Scientist: The surface this binder covers is a patch of beta strands, flanked by helices, on a host attachment protein from the PVC group.

The target sequence is MLTVDWILIADRSRAILFHALPHGLRPYPALASFVHAEGRMSPQERDSDVSGRIQHPGGARSTIEPHEDRKHVEARKFARQLVETLGRDRQNGRFDRLVVAAPPAFLGVLRETWTPLLRERIAAEVAEDLLPLPEKELQTRLSGLVASVKERTPAS

The starting design, a 67-residue minibinder, is MSEDTIRVRVNLRSRETGEVYAFDFTVPSSMSPIEVMDEAEREVARFAKANGIAIVEQSVEFVPVEE

Computed backbone of the complex, before any changes:
């Protein structure tokens, strides 16, 4: 029987961590939230004085940096912040099972960043952006995520 | 008188120096966690600008939740 303790909802610049509660207790309280200010850089901030003044001249034919743009770099930094925090909380025994919900792109970044120990504790990953939801709808979705994990039994 | 407030604790880490800062602020108790996060972002921006801190990572603890 899987019991979910915490739910992380995140995108590339913001995240909220909720405590899942037993039957009948609502709303699920927030435990913490996280913001990565650099992940929301305006076009101006990605410009100029950054040493990465992108020179996309036709210099190199097989330039590789296109997939390593600034947004991806910043998303990785934010993912690392989340993983470090959750790792400390896991090490301190604050939760056993975690559900993660994030847009597909950021979920991919998180998957690159999970430590082995933390990955063992992830009960489910959901490719959905829940941060924009109004609180009542969000709470319903959080309950639904917990319920679906309990009902889902992997074929093997 | 109208709405009670709750206290939230903000923790910041400078990416450049690794220095940690912390401060509290209050929000209406009726404010949703997402709204609190948005408000915290504004408070962090003000704090960072006022203290000359460049881009920082942040986390917020919802203090009353611990009870």
């Amino acid at each position: 029987m899987l019991t979910v303790d915490w739910i992380l909802i995140a995108d590339r610049s913001r995240a909220i961590l909720f405590h899942a509660l037993p039957h009948g207790l609502r709303p699920y309280p927030a435990l913490a939230s996280f913001v990565h200010a650099e992940g929301r850089m305006s076009p101006q901030e990605r410009d100029s004085d950054v040493s990465g003044r992108i020179q996309h001249p036709g210099g190199a034919r097989s330039t590789i940096e296109p997939h390593e743009d600034r947004k991806h770099v910043e998303a990785r930094k934010f993912a690392r912040q989340l993983v470090e925090t959750l790792g400390r909380d896991r090490q301190n025994g604050r939760f056993d099972r975690l559900v993660v919900a994030a847009p597909p792109a950021f979920l991919g970044v998180l998957r690159e960043t999970w430590t082995p120990l933390l990955r063992e504790r992830i009960a489910a990953e959901v490719a959905e952006d829940l941060l924009p939801l109004p609180e009542k709808e969000l709470q319903t979705r959080l309950s639904g995520l917990v319920a679906s994990v309990k009902e889902r039994t992997p074929a093997s | 008188m109208s709405e009670d407030t709750i206290r939230v604790r903000v923790n910041l880490r400078s990416r450049e120096t690794g220095e940690v800062y912390a401060f509290d602020f209050t929000v209406p108790s009726s404010m949703s966690p997402i709204e609190v996060m948005d408000e915290a972002e504004r408070e962090v921006a003000r704090f960072a600008k006022a203290n000359g801190i460049a881009i920082v990572e942040q986390s917020v603890e919802f203090v009353p939740v611990e009870e």

How do they meet?

Colleague: The binder's third strand pairs with the target strand running from Leu31 to His36, while its first helix lies over target Arg14, Ile16 and Phe18. All the structures and outcomes here are computed, with the interface judged from predicted models rather than measured. Each mutant is compared with the reference, the best design so far.

Scientist: What does V60I/F62W/V65I do?

Colleague: The modelled interaction is essentially unchanged, so the start remains the reference. Binder Ile60 and Trp62 keep the backbone hydrogen bonds to target Ser33 and Leu31, and the larger ring covers the same residues as phenylalanine. Position 65, in a loop, stays clear of the target.

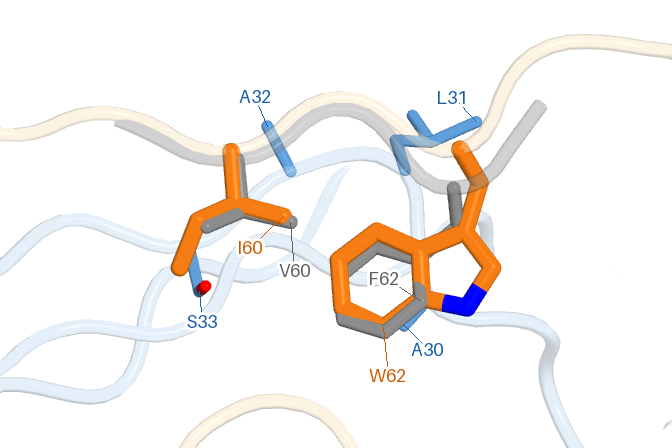
F62W and V60I beside target Ala30 to Ser33, with old side chains gray, new ones orange and target residues blue. Each close-up shows one of several predicted models, with close polar atoms joined by dashes; the text goes by what most predictions agree on, which may be fewer bonds.

Scientist: And V56S/E57Q?

Colleague: That is a better predicted binder and becomes the reference. Binder Val56 only grazes the target, whereas Ser56 makes backbone hydrogen bonds with target Ala37 and Glu38. Binder Gln57 rests on target Gln81, as glutamate does. Extended strand pairing is a plausible cause, though the mutations come together.

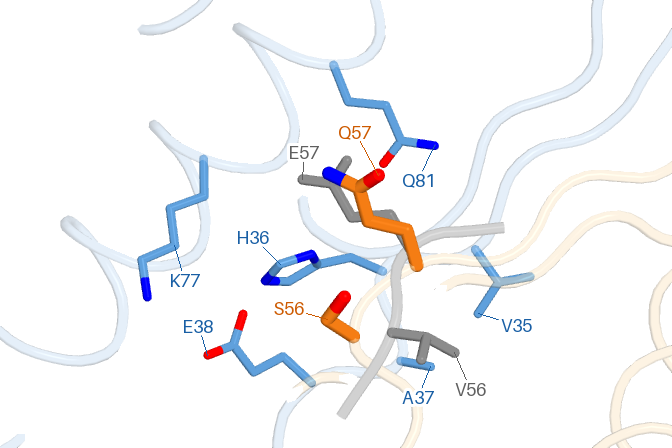
E57Q and V56S near target Val35 to Glu38, Lys77 and Gln81.

Scientist: How does S32R/I53F fare?

Colleague: It is strongly disfavored by the calculation. Binder Arg32 lies against target Glu135, like the serine it replaces, without forming a salt bridge. Loop position 53 has no lasting target contact either way. The contacts don't explain the drop.

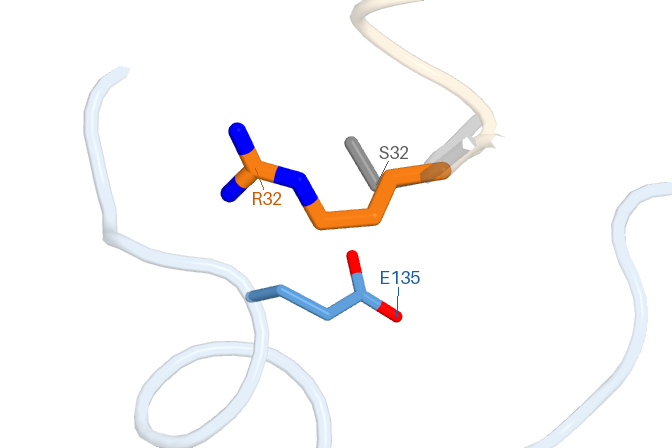
S32R next to target Glu135.

Scientist: What about E61R/F62Y?

Colleague: The modelled interaction gets stronger, and both mutations are carried forward. Binder Glu61 only brushes target Leu31, but Arg61 reaches a salt bridge with Asp89 on a target helix. Binder Tyr62 keeps the backbone bond and most of the ring packing. Facing an acid with a positive charge probably helps, although the tyrosine may contribute.

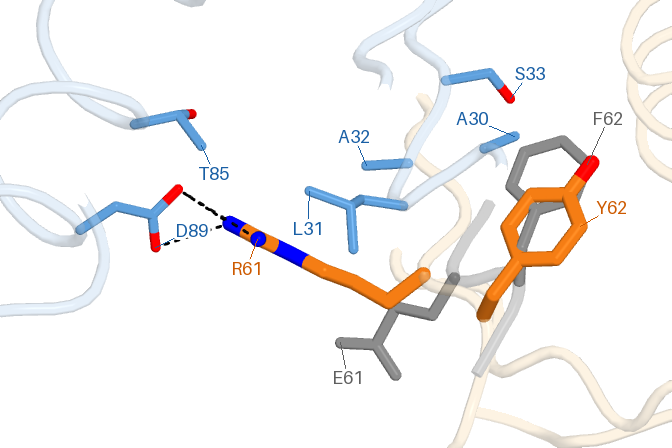
F62Y and E61R with target Ala30 to Ser33, Thr85 and Asp89.

Scientist: Suppose we take P33Q/R61I.

Colleague: That is a much poorer predicted binder. Pro33, in the binder's first helix, sits on target Ile16, Phe18 and Ala30, while polar glutamine keeps only Ala30. Binder Ile61 cannot form the salt bridge to target Asp89, and binder Ile34 and Met37 lose some packing too. Either mutation could be costly.

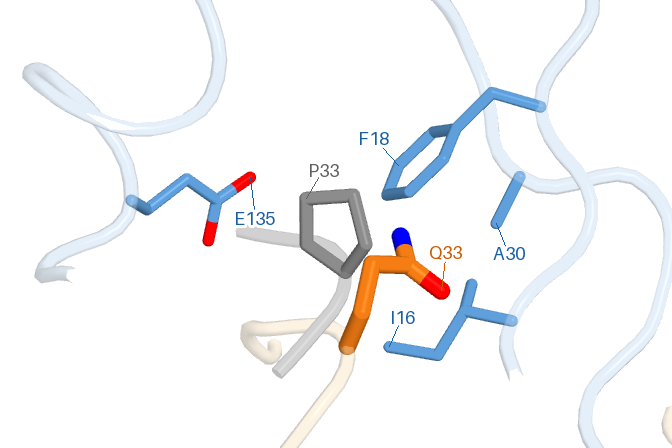
P33Q among target Ile16, Phe18, Ala30 and Glu135.

Scientist: What happens with E41R/Y62F?

Colleague: The modelled interaction gets far weaker. Glu41, on the binder helix, touches target Val35 and forms a salt bridge with target Arg40. Arginine there does neither, perhaps because like charges repel. Binder Phe62 retains its backbone bond and much of its packing, so I suspect the charge reversal more.

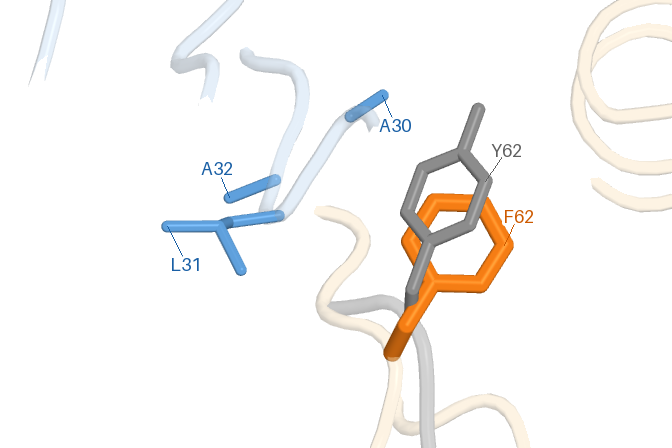
Y62F beside target Ala30, Leu31 and Ala32.

Scientist: And V60L/R61W?

Colleague: The calculation finds little difference, and the reference stays. Binder Leu60 keeps the backbone bond to target Ser33. Binder Trp61 gives up the salt bridge but spreads over target Leu17, Ala32, Phe34 and Thr85. That broad packing may compensate for the lost charge pair.

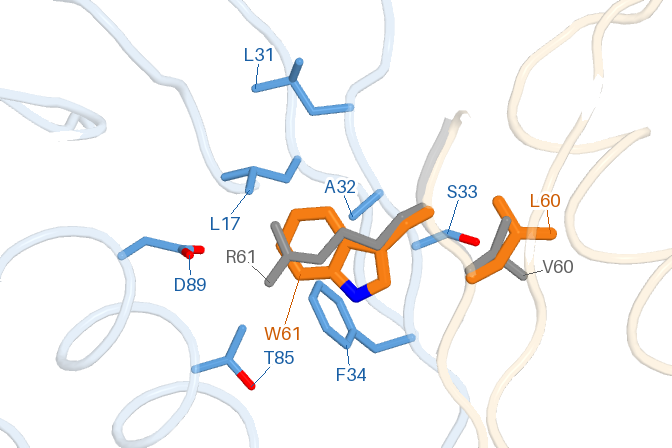
R61W and V60L with target Leu17, Leu31 to Phe34, Thr85 and Asp89.

Scientist: What does Q57I do on its own?

Colleague: The calculation disfavors it heavily. Binder residue 57 leaves target Gln81 for Val35, and on the binder helix Ile34 and Met37 both lose target Ile16, with Met37 also losing target Arg14. A branched, nonpolar side chain seems to suit this polar spot badly, with effects reaching across the interface.

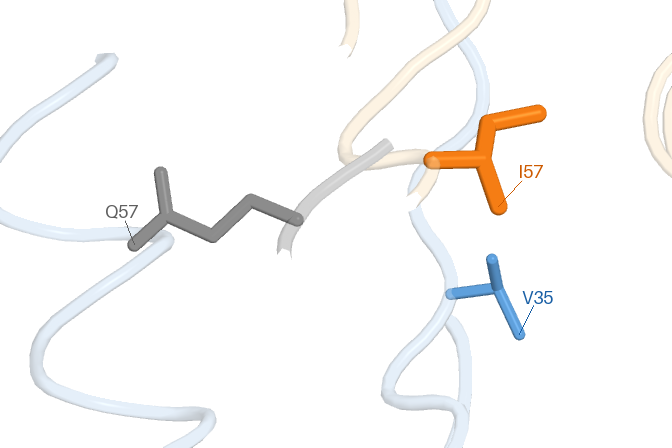
Q57I near target Val35, with the old binder laid onto the new pose.

Scientist: How about Q57D/S59A/V60T?

Colleague: This mutant is favored by the calculation and takes over as the reference. Binder Asp57 stays against target Gln81 and adds a hydrogen bond to target His36. Binder Ala59 lies on target Phe34, as serine does, and binder Thr60 preserves the strand pairing. The new bond may help, as may a methyl facing an aromatic ring, but their shares can't be separated.

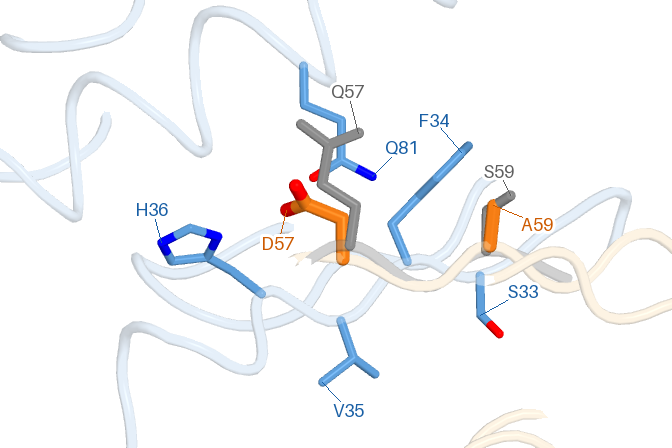
Q57D and S59A alongside target Ser33 to His36 and Gln81.

Scientist: Where does T60Y/R61D come out?

Colleague: It is a poorer predicted binder. Binder Asp61 loses the salt bridge to target Asp89 and touches target Phe34. The pairing slips out of register: binder Tyr60 bonds to target Val35 instead of Ser33, which binder Tyr62 takes over. Binder Arg15 also loses the salt bridge it has in the reference with target Glu38. Both the added bulk and the reversed charge could drive the shift.

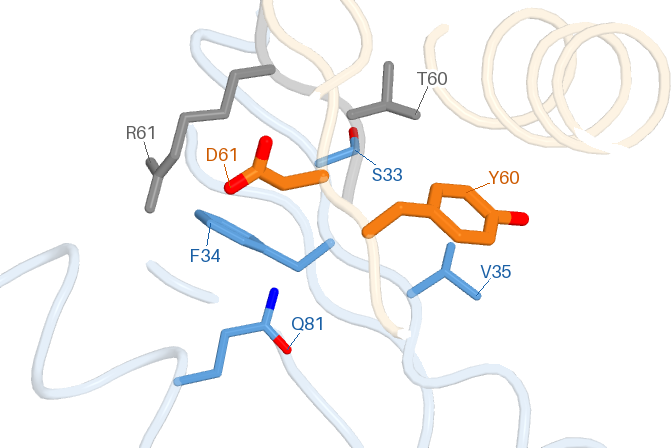
T60Y and R61D with target Ser33 to Val35 and Gln81, the old binder laid onto the new pose.

Scientist: And P33W alone?

Colleague: The modelled interaction is much weaker, and the binder can no longer be placed reliably. Its compact Pro33 fits against target Ile16, Phe18 and Ala30, and tryptophan is probably too large for that space. Being hydrophobic appears not to be enough.

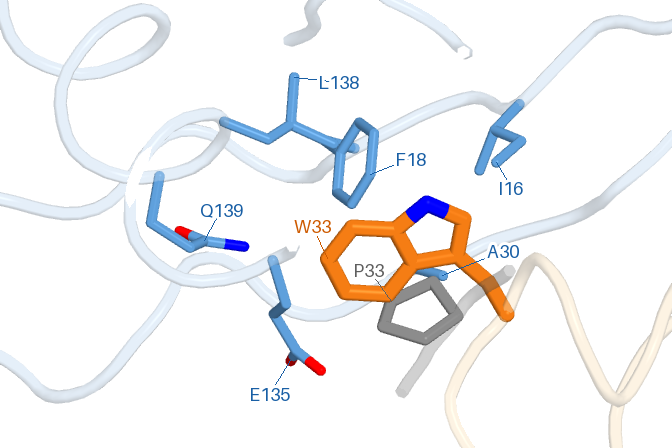
P33W with target Ile16, Phe18, Ala30, Glu135, Leu138 and Gln139.

Scientist: What of S32G/D57Q?

Colleague: It is disfavored by the calculation. Binder Gly32 hardly reaches target Glu135, which serine rests against. Binder Gln57 keeps target Gln81 but lacks the hydrogen bond to target His36, and neighboring Ser56 loses its backbone bond to target Ala37. This fits a preference for aspartate at 57, though glycine's flexibility may also matter.

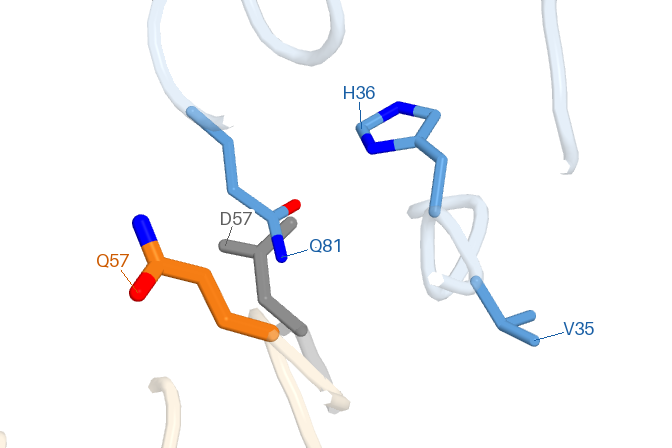
D57Q near target Val35, His36 and Gln81.

Scientist: How does D38L/Q58E/Y62F compare?

Colleague: It is a far poorer predicted binder. Leucine at binder helix position 38 removes a salt bridge with target Arg14. Binder Glu58 loses the backbone bond and packing that glutamine has with target Val35. The strand slides, so binder Phe62 pairs with target Ser33 instead of Leu31. No single mutation can be blamed.

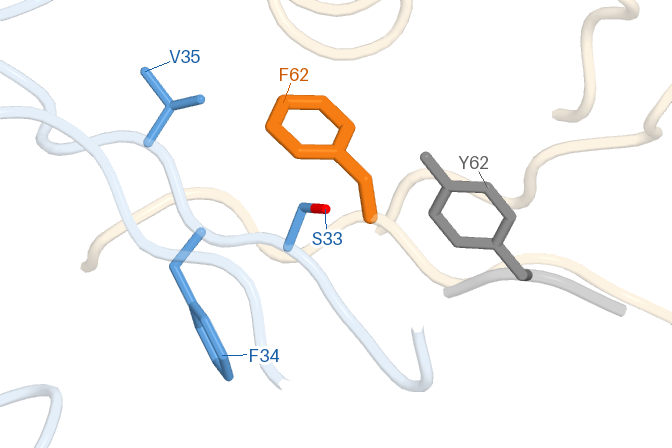
Y62F by target Ser33 to Val35, with the old binder laid onto the new pose.

Scientist: And M37F/Q58V?

Colleague: The calculation strongly disfavors that pair. Binder Phe37 touches the same target residues as methionine: Arg14, Ile16, Ser33 and Val35. Binder Val58 keeps the backbone bond to target Val35 but loses the packing, and binder Ile34 comes off target Ile16. A rigid ring may fit less well than flexible methionine, or the shorter residue at 58 may be responsible.

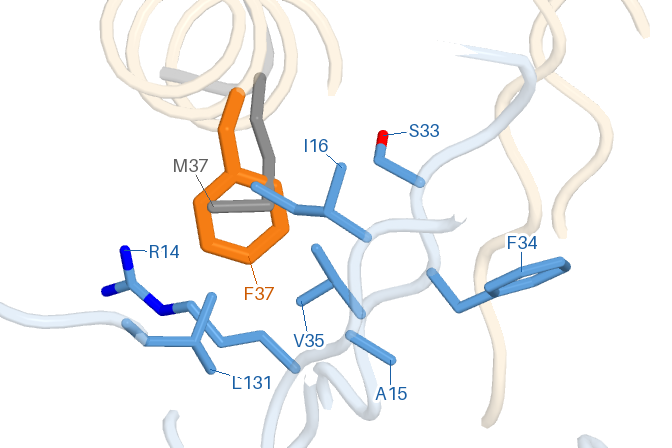
M37F among target Arg14 to Ile16, Ser33 to Val35 and Leu131.

Scientist: What does I55V do?

Colleague: It makes the modelled interaction stronger and gives a new reference. In the loop leading into the binder's third strand, both isoleucine and valine rest on target Ala37. The smaller side chain might let the strand settle more closely, but the contacts show no clear reason.

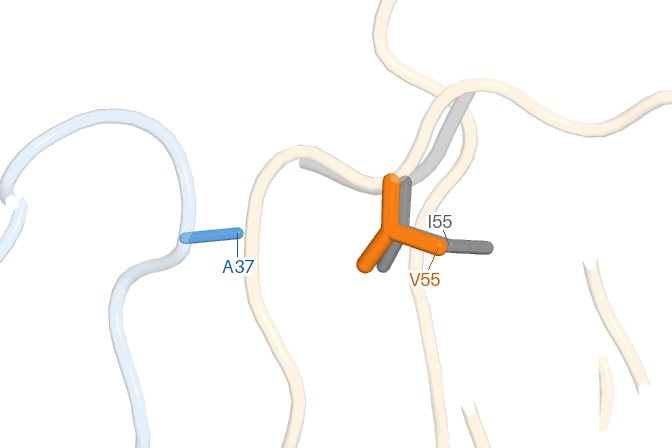
I55V against target Ala37.

Scientist: What about R15H/E41Y/A59G?

Colleague: The modelled interaction weakens sharply. His15, in a binder loop, loses arginine's salt bridge to target Glu38. Binder Tyr41 touches target Val35 and Ala37 but cannot replace the salt bridge to target Arg40. Binder Gly59 scarcely meets target Phe34, and binder Ser56 loses backbone bonds. The losses probably add up.

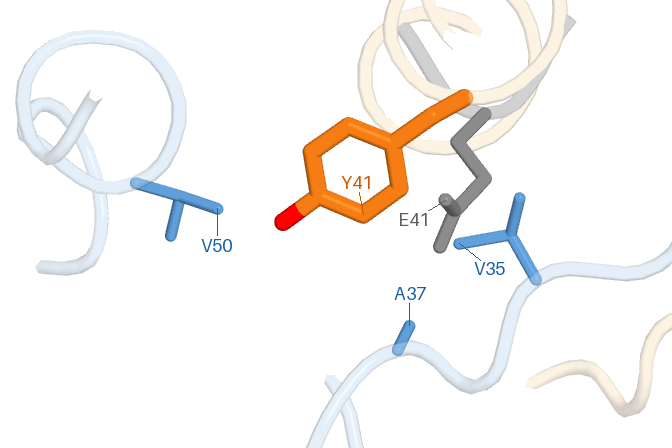
E41Y with target Val35, Ala37 and Val50, the old binder laid onto the new pose.

Scientist: And Y21D/Q58I?

Colleague: That is a much poorer predicted binder, with no dependable placement on the target. Tyr21, in the binder's second strand, has no persistent target contact, so aspartate might act by unsettling the fold. Isoleucine replaces binder Gln58, which pairs with target Val35. Either explanation is tentative.

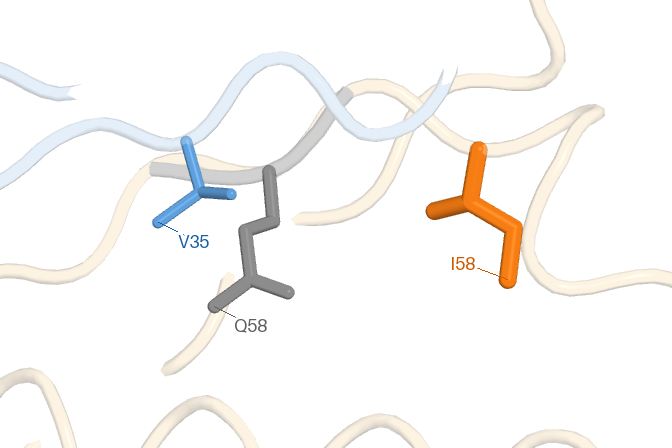
Q58I near target Val35, with the mutant laid onto the earlier design's pose.

Scientist: How does Q58M fare by itself?

Colleague: It is heavily disfavored by the calculation. Binder Met58 loses both the backbone bond and the packing with target Val35. The pose shifts, with binder Tyr62 pairing to target Ser33 and binder Ser56 releasing target Ala37. Methionine is close to glutamine in size, so the amide may help hold the register, although the contacts don't show how.

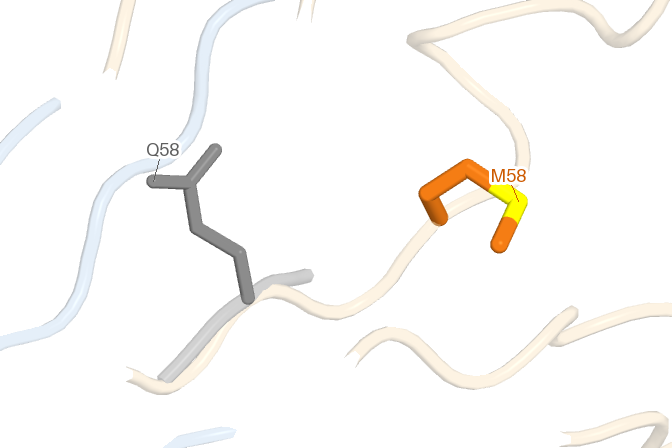
Q58M with the old binder laid onto the new pose, and no target residue close enough to draw.

Scientist: Which design is best overall?

Colleague: The one carrying I55V/V56S/E57D/S59A/V60T/E61R/F62Y. It is a far better predicted binder than the start, and its interface is modelled with confidence.

Its sequence is MSEDTIRVRVNLRSRETGEVYAFDFTVPSSMSPIEVMDEAEREVARFAKANGIAVSDQATRYVPVEE

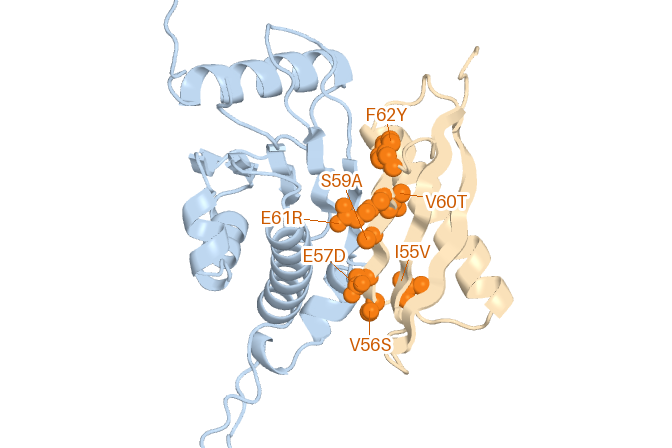
The whole final complex, with the target pale blue, the binder pale orange and side chains that differ from the start as orange spheres.

Scientist: So what does this target want from a binder?

Colleague: The predictions favor a strand paired in register, with binder residues 56, 58, 60 and 62 bonding through the backbone to target Ala37 and Glu38, Val35, Ser33 and Leu31 respectively. Along that stretch of the binder, they favor valine at 55, serine at 56, a polar residue such as aspartate at 57, and glutamine at 58. Alanine at 59 faces target Phe34, position 60 accepts modest side chains, and 62 accommodates an aromatic ring.

On the binder helix, they favor keeping compact Pro33, Ile34 and flexible Met37 over the patch around target Ile16. They also favor complementary charges: binder Arg15 with target Glu38, binder Glu41 with target Arg40, and binder Arg61 with target Asp89, although tryptophan appears tolerated at 61.

The clearest things to avoid, each disfavored as a lone mutation, are tryptophan at binder position 33, isoleucine at 57 and methionine at 58. Reversing the charge at 41 or 61, or replacing binder Ser32, also looks unfavorable in the predictions, though only in combination with other mutations.